Substitutions in a minibinder against a Mycolicibacterium DUF861 protein

The target was a DUF861 domain-containing protein from an unclassified Mycolicibacterium, possibly just one domain of it.

Target sequence: MKGSAMNVAAGQFRLEDAVLEPFELGPDALISGDPKLEIVALHRTADGTVLAGLFRSTPGEYYVSTPGDEVTLVRKGRLIITADDGSVVDVRSGDVYTLAKGVRYTFKVVEDLEDYFVSSNIDGPAS

Starting binder: MYSSSEEYIEKLKERVKRYKKYVKEILELIPKDLEEVRKQGEELLKDFDYLEYLLERYPDPSAARYIWAMLLDLERMLKQLEKDAKQ

Here is the predicted structure of the unmutated complex.
């Protein structure tokens, strides 16, 4: 019986060294523009309840939802987030924003965006 | 490149199913003395099962950031499994 669950080493990531990969939105998620989206997972917990990553987007407008509660640092750019109740936040480099689990938002990327995000409380495989 | 959200989600599901089949094929080829590599493949298969479950239960194209973050990470792990199984 080997205990492979005893990984206690601290992780380290240099964000400047991260390599993001492109992906495409589905047609019903895109609202306007031709944004170029990239993403990478930096860390996933073993129980699947937390995912941290980097996201990039050029200007455009699209829907976003998340399977967990999200806390996100805007490293570069400008983003306007609109909720269905009409509330609006306008976030820039250095700002942090939050998204509620399972809620759909409208993202309007105004300037080339780079986000460091942590999504938590995800219904992972162990839940 | 996709004509509808249903097509988008279905294409992702098909991709995950192909990856699951490939992981199973790799698992059959792993030498018996490489037990840790076999365990790596079994855990990867469970992760693909989970992603397939998410796509089936929550076919929401607006969750693309999470889905693609996970899918691309699992693809990276599959490439590593392929290397480990053949060395």
């Amino acid at each position: 019986m080997k205990g492979s669950a005893m990984n206690v080493a601290a992780g380290q990531f240099r964000l400047e060294d991260a390599v993001l990969e492109p992906f495409e939105l589905g047609p019903d998620a895109l609202i306007s523009g031709d944004p170029k989206l990239e993403i990478v997972a930096l860390h996933r917990t073993a129980d699947g309840t937390v995912l941290a990553g980097l996201f990039r987007s050029t200007p455009g407008e699209y829907y976003v939802s998340t399977p967990g509660d999200e806390v996100t640092l805007v490293r570069k750019g400008r983003l306007i987030i609109t909720a269905d109740d009409g509330s609006v936040v306008d976030v820039r480099s250095g700002d942090v924003y939050t998204l509620a689990k399972g809620v759909r938002y409208t993202f309007k990327v105004v300037e080339d965006l780079e986000d460091y995000f942590v999504s938590s409380n995800i219904d992972g495989p162990a839940s | 490149m996709y004509s509808s959200s249903e097509e988008y989600i279905e294409k992702l599901k098909e991709r995950v199913k192909r990856y699951k089949k490939y992981v199973k094929e790799i698992l059959e080829l792993i030498p018996k003395d490489l037990e840790e590599v076999r365990k790596q493949g079994e855990e990867l298969l469970k992760d693909f099962d989970y992603l397939e479950y998410l796509l089936e239960r929550y076919p929401d194209p607006s969750a693309a950031r999470y889905i693609w973050a996970m899918l691309l990470d699992l693809e990276r792990m599959l490439k590593q499994l392929e290397k480990d199984a053949k060395q």

Every structure and binding outcome here came from computation rather than experiment.

1. For the E36L+D47Q variant, predicted affinity held steady, and the starting design remained the running best. Binder position 36, in helix 2, had no lasting target contact either way. D47, in the same helix, had formed a salt bridge with target R44, and glutamine replaced it with a hydrogen bond. A neutral polar partner therefore seemed adequate here.

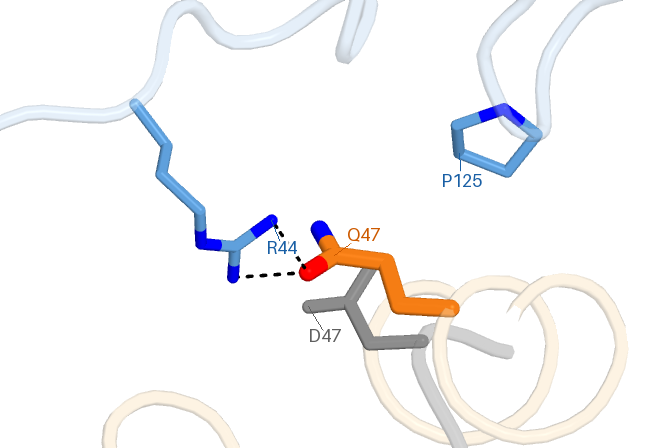
D47Q near target R44 and P125, with the old side chain gray, the new one orange and target residues blue. Here and below, any dashes link polar atoms that lie close in one sampled model; some don't hold up in repeat predictions, and the text doesn't count them.

2. Y8N+Y58K was predicted to bind far worse than the running best. The binder's Y8, in helix 1, had lain along target loop residues E24, L25 and G26 and hydrogen-bonded to the E24 backbone. The short asparagine only grazed G26, and binder S5 also lost its hydrogen bond to target D28. Loop residue Y58 had only a faint contact with target D123 to lose, so removing the ring at 8 was the likelier cause.

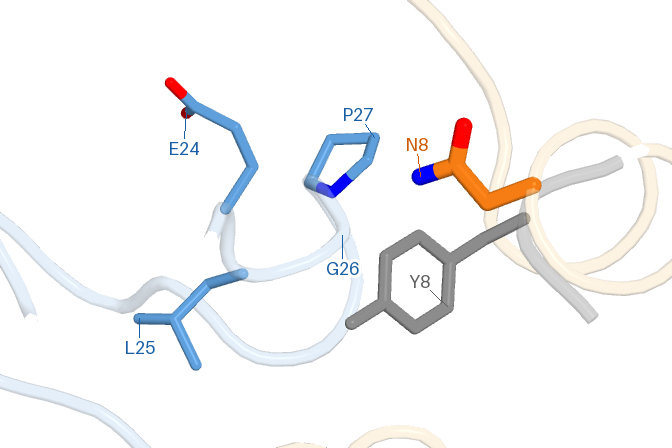
Y8N beside target E24, L25, G26 and P27.

3. Predicted affinity following Y2F+S4M+Y8N+M70L turned out lower. Binder positions 2 and 4, in the N-terminal loop, lost touch with target P27, and N8 made none of the tyrosine's contacts. L70 in helix 3 settled against target R44, but apparently could not offset the loosened N-terminal end.

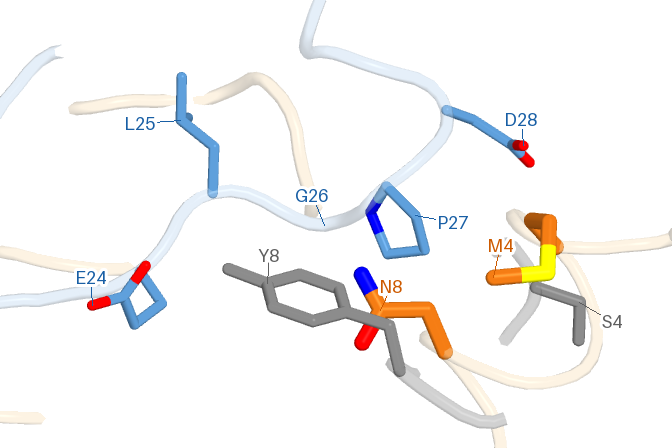
Y8N and S4M with the target stretch from E24 to D28.

4. With A64L+R65L, the binder was expected to bind less tightly. In helix 3, binder R65 had rested against target I39 and F55 while forming a salt bridge with target E70. Leucine found hydrophobic company in target F23, F55 and V64 but could not pair with the acid, and binder L64 made no stable contact. The site probably suited arginine's combination of a greasy stem and a charged tip.

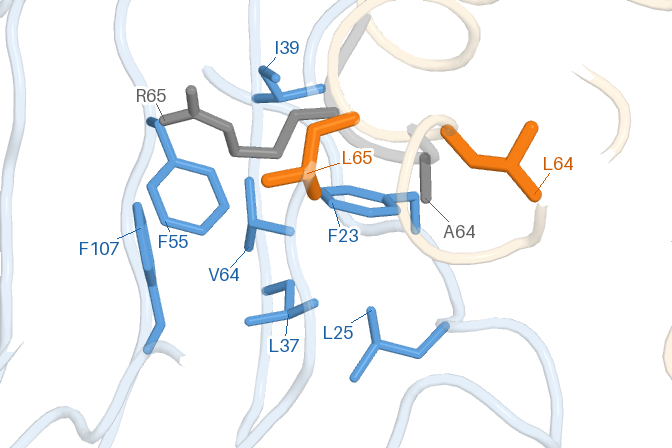
R65L and A64L near target F23, I39, F55 and V64.

5. M1S+S62M left the design a stronger predicted binder, and it became the running best. Binder residue 1 only brushed target E24 before and after. At 62, in the loop before helix 3, methionine gave up serine's additional hydrogen bond to target S65 but kept the backbone-to-backbone one, stayed against target Y63 and reached A29. That longer nonpolar reach plausibly explained the gain, although the two substitutions were never separated.

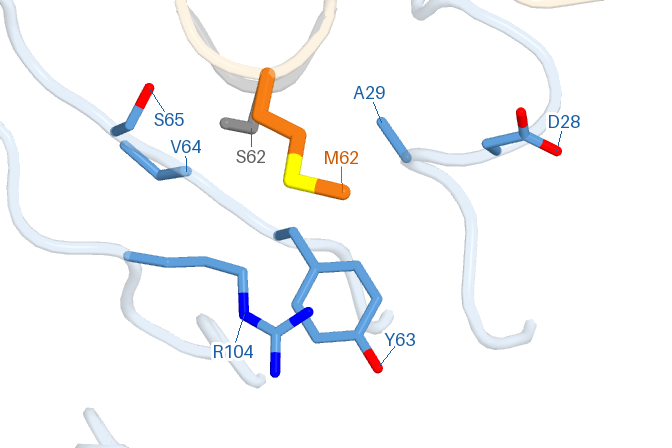
S62M among target D28, A29, Y63, V64, S65 and R104.

6. For the Y66I+D84E variant, modelled affinity was about the same, so the running best stood. The binder's Y66, in helix 3, had touched target L51, P67 and I122. Isoleucine kept P67 and exchanged the others for F117, while position 84 stayed clear of the target. One hydrophobic side chain apparently could stand in for another on this patch.

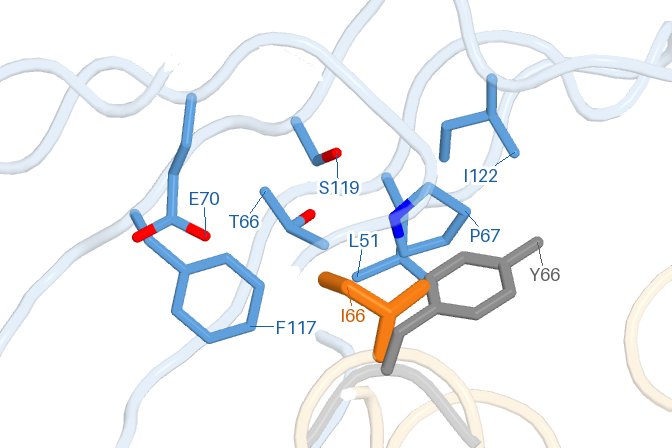
Y66I near target L51, P67, F117 and I122.

7. Against the running best, S5R+E36A+A63V+A69L came out far worse in the prediction. Arginine at binder position 5, in helix 1, lost serine's hydrogen bond to target D28, and loop residue V63 lost alanine's backbone bond to target S65. Position 36 remained uninvolved. In helix 3, L69 added target V40, A41 and F117 to alanine's I39 and L51. The extra bulk may have crowded a close fit, but the lost hydrogen bonds could also have been responsible.

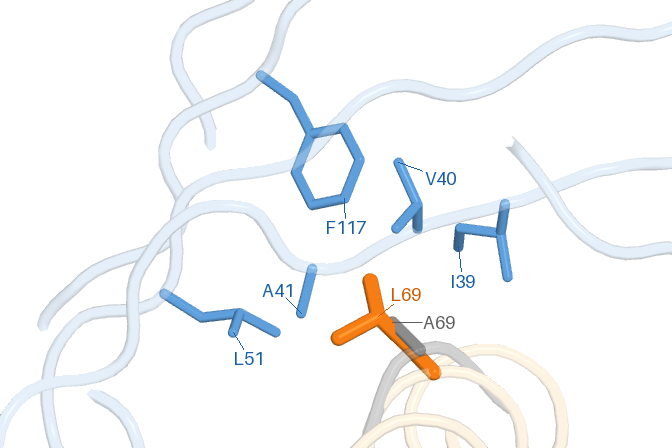
A69L against target I39, V40, A41, L51 and F117.

8. Computed affinity following L72M+R76V was lower. Both binder positions lay in helix 3, where methionine extended leucine's contact with target E21 to F23 and I39, and residue 76 had no steady partner either way. Binder A63 lost its backbone bond to target S65, but so it had in candidate 6 at no evident cost. The contacts did not explain this decline.

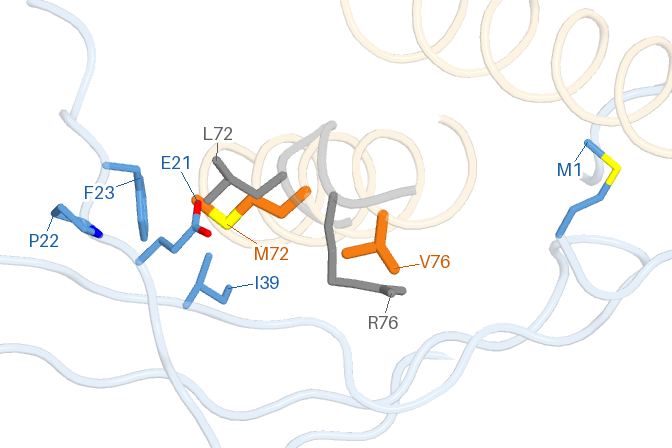
L72M and R76V with target E21, P22, F23 and I39.

9. With S4N+E36Y+M62L+A63K, weaker binding was expected. Binder N4 moved against target P27, Y36 found no partner, and L62 kept methionine's contacts while adding target R104. K63 lay along target S65, T66 and P67 but lacked alanine's backbone hydrogen bond. As in candidate 7, a larger residue at 63 accompanied a decline, hinting that this loop preferred a small one.

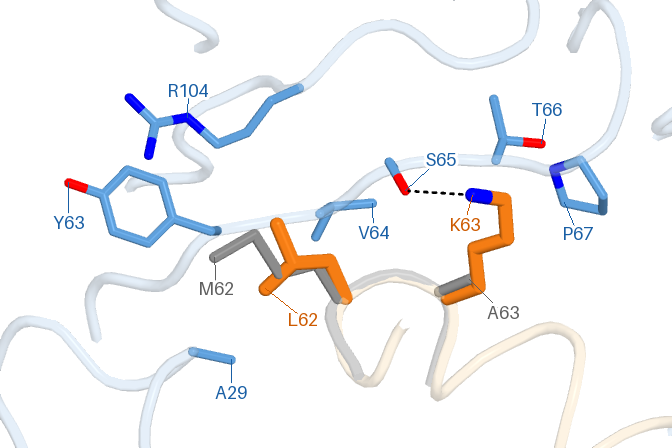
M62L and A63K near target A29, Y63, S65, T66, P67 and R104.

10. Y2F+D47S made for a weaker predicted binder. Phenylalanine at binder position 2 still touched target P27, as tyrosine had. S47 gave up the salt bridge to target R44 and hardly reached that residue. Unlike the glutamine in candidate 1, it supplied no replacement hydrogen bond in this model, which may have mattered, though a cost from Y2F could not be excluded.

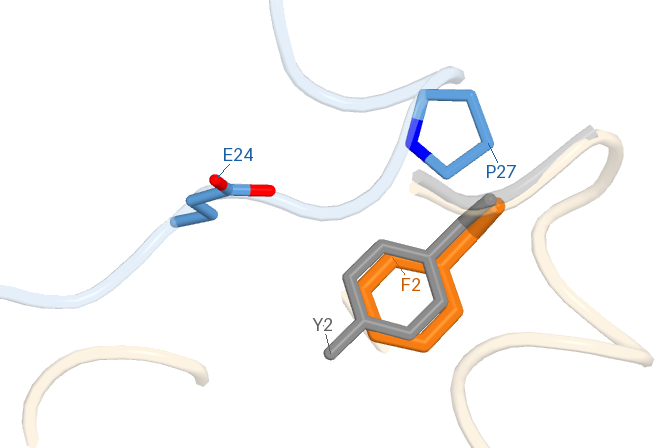
Y2F beside target E24 and P27.

11. For the K39F+Y66R variant, predicted affinity declined. F39, in the binder's helix 2, picked up a contact with target M1. R66 kept target L51 and P67, traded I122 for F117 and formed a salt bridge with target E70, already the partner of binder R65. Meanwhile R65 lost target I39, and binder A69 lost target L51. A second arginine may have unsettled the packing in this largely hydrophobic area.

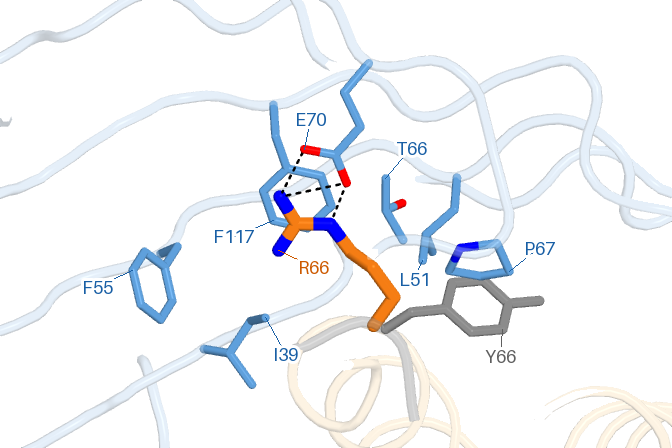
Y66R among target L51, P67, E70 and F117.

12. D47S+Y50H+L54I+L72F was predicted to outperform the running best and took its place. In helix 2, binder S47 this time hydrogen-bonded to target R44. H50 kept tyrosine's bond to the target D123 backbone and added G48, while I54 met target P67 and D123, and the unchanged Y53 settled along target D123 to P125. In helix 3, F72 spread across target E21, P22, F23 and I39, where leucine had reached only E21. Better packing from both helices probably contributed, though this candidate alone could not divide the credit.

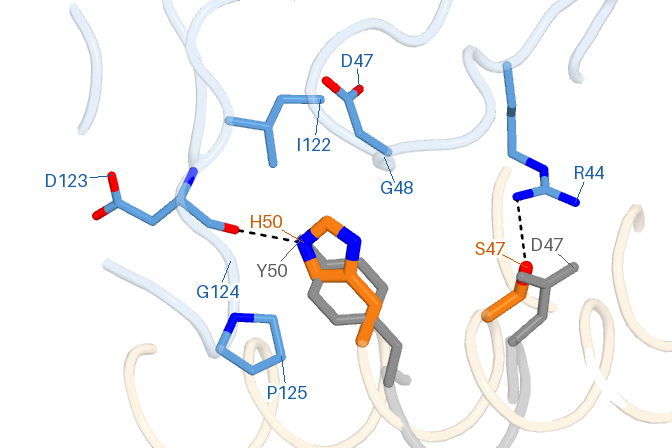
Y50H and D47S near target R44, G48, D123, G124 and P125.

13. Modelled affinity following P61G+W68H turned out higher, and both substitutions were carried into the running best. Binder loop position 61 remained marginal near target A29, and H68 in helix 3 touched target F23 just as tryptophan had. Elsewhere, binder R65 shifted from target I39 to F23 and binder A69 regained target L51, while binder S47 and D60 lost hydrogen bonds. A more flexible loop or a smaller ring may have let helix 3 seat better, but the direct contacts gave no clear reason.

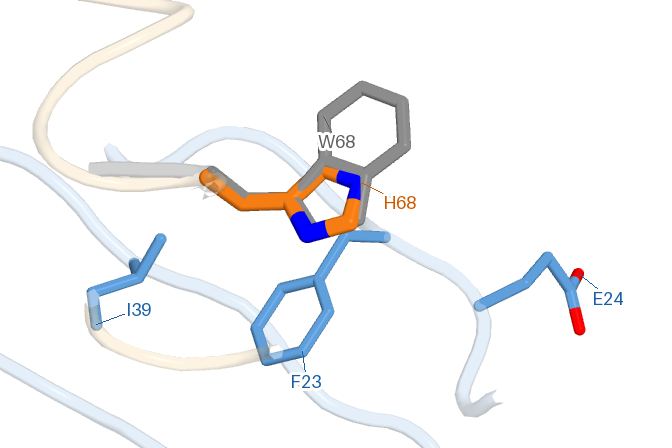
W68H beside target F23, E24 and I39.

14. With Y8H+D60V+R65L+L74R, the binder was expected to bind far less tightly. Its H8 kept only target G26 and lost the bond to the E24 backbone, and L65 again gave up the salt bridge with target E70. Loop residue V60 lost a faint contact with target D28, while R74 in helix 3 put a positive charge near target R44. The lost anchors and the charge repulsion could all have contributed.

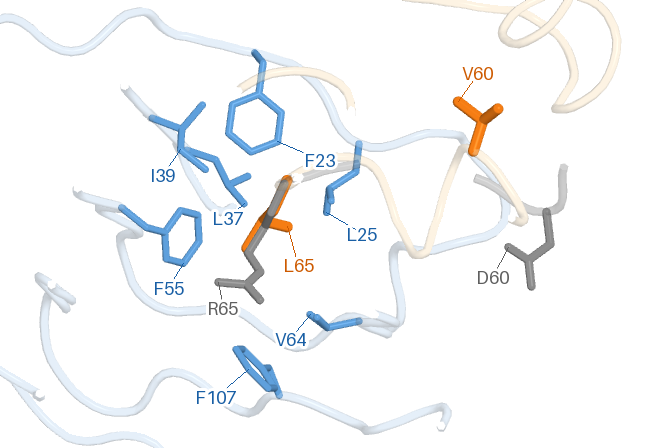
R65L and D60V with target F23, I39, F55 and V64.

15. Y8R+R65D left the design a much weaker predicted binder. Binder R8 preserved the hydrogen bond to the target E24 backbone but, of the ring's packing partners, retained only G26. D65 still touched target F23 and F55, yet lost the salt bridge and brought an acid toward a hydrophobic site bordered by target E70. That mismatch was a likely cost, possibly compounded by the missing ring at 8.

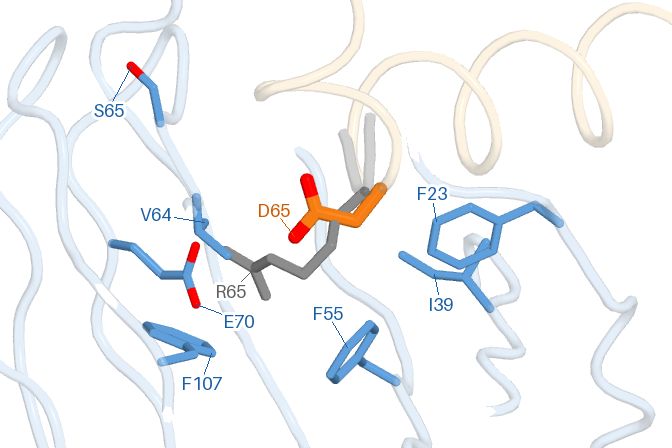
R65D near target F23, F55, V64 and E70.

16. For the S4Y+F72L variant, computed affinity fell. Binder Y4 took up contact with target P27 as Y2 lost it. Returning position 72 to leucine gave up target P22, F23 and I39, leaving only E21. This supported a role for phenylalanine in candidate 12, although S4Y kept it from being a clean test.

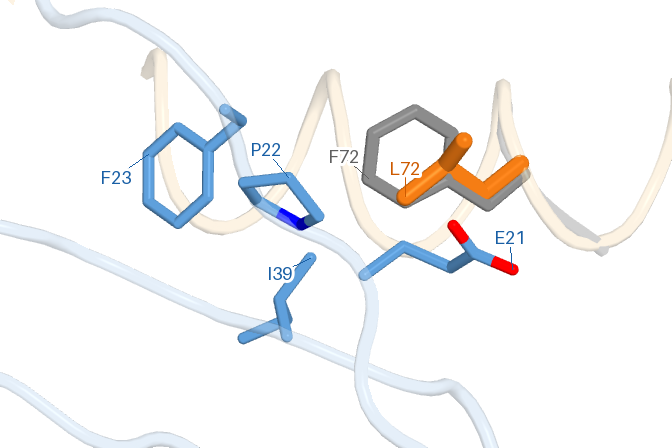
F72L against target E21, P22, F23 and I39.

The best design overall was candidate 13, carrying M1S+D47S+Y50H+L54I+P61G+S62M+W68H+L72F. It was predicted to bind far better than the start, with a confidently modelled interface.

Final binder: SYSSSEEYIEKLKERVKRYKKYVKEILELIPKDLEEVRKQGEELLKSFDHLEYILERYPDGMAARYIHAMLFDLERMLKQLEKDAKQ

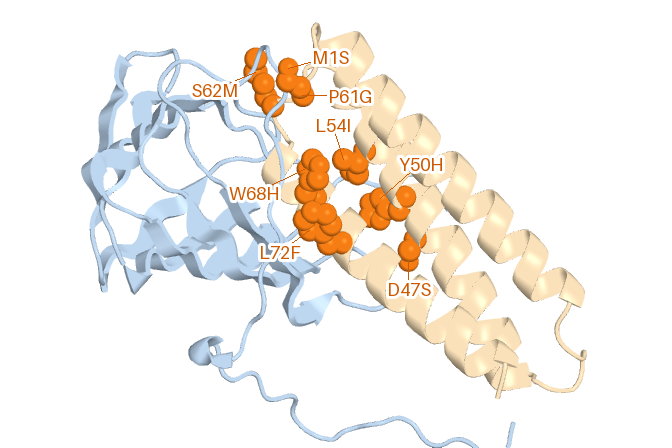
The final complex, with the target pale blue, the binder pale orange and the side chains that differ from the start as orange spheres.

For this target, the predictions favored tyrosine at binder position 8, covering target E24 to P27, and arginine at 65, combining hydrophobic packing with a salt bridge to target E70. Every candidate that replaced either fared worse, though always alongside other substitutions. They also favored phenylalanine at 72 over target F23 and I39, methionine at 62 between target A29 and Y63, and a hydrophobic residue, tyrosine or isoleucine, at 66.

In helix 2, the favored set was H50, Y53 and I54 along the target's D123 loop. Position 47 did not need to be acidic, and the binder's D73, never varied, kept its own salt bridge to target R44. Binder S5, bonded to target D28, and the alanines at 63 and 69 looked best left small, while the smaller G61 and H68 did well together.

The predictions argued against an acid at 65, arginine at 66 and a positive charge at 74 near target R44. Extra contacts alone were a poor guide, since L69 and M72 both touched more of the target in designs predicted to bind more weakly.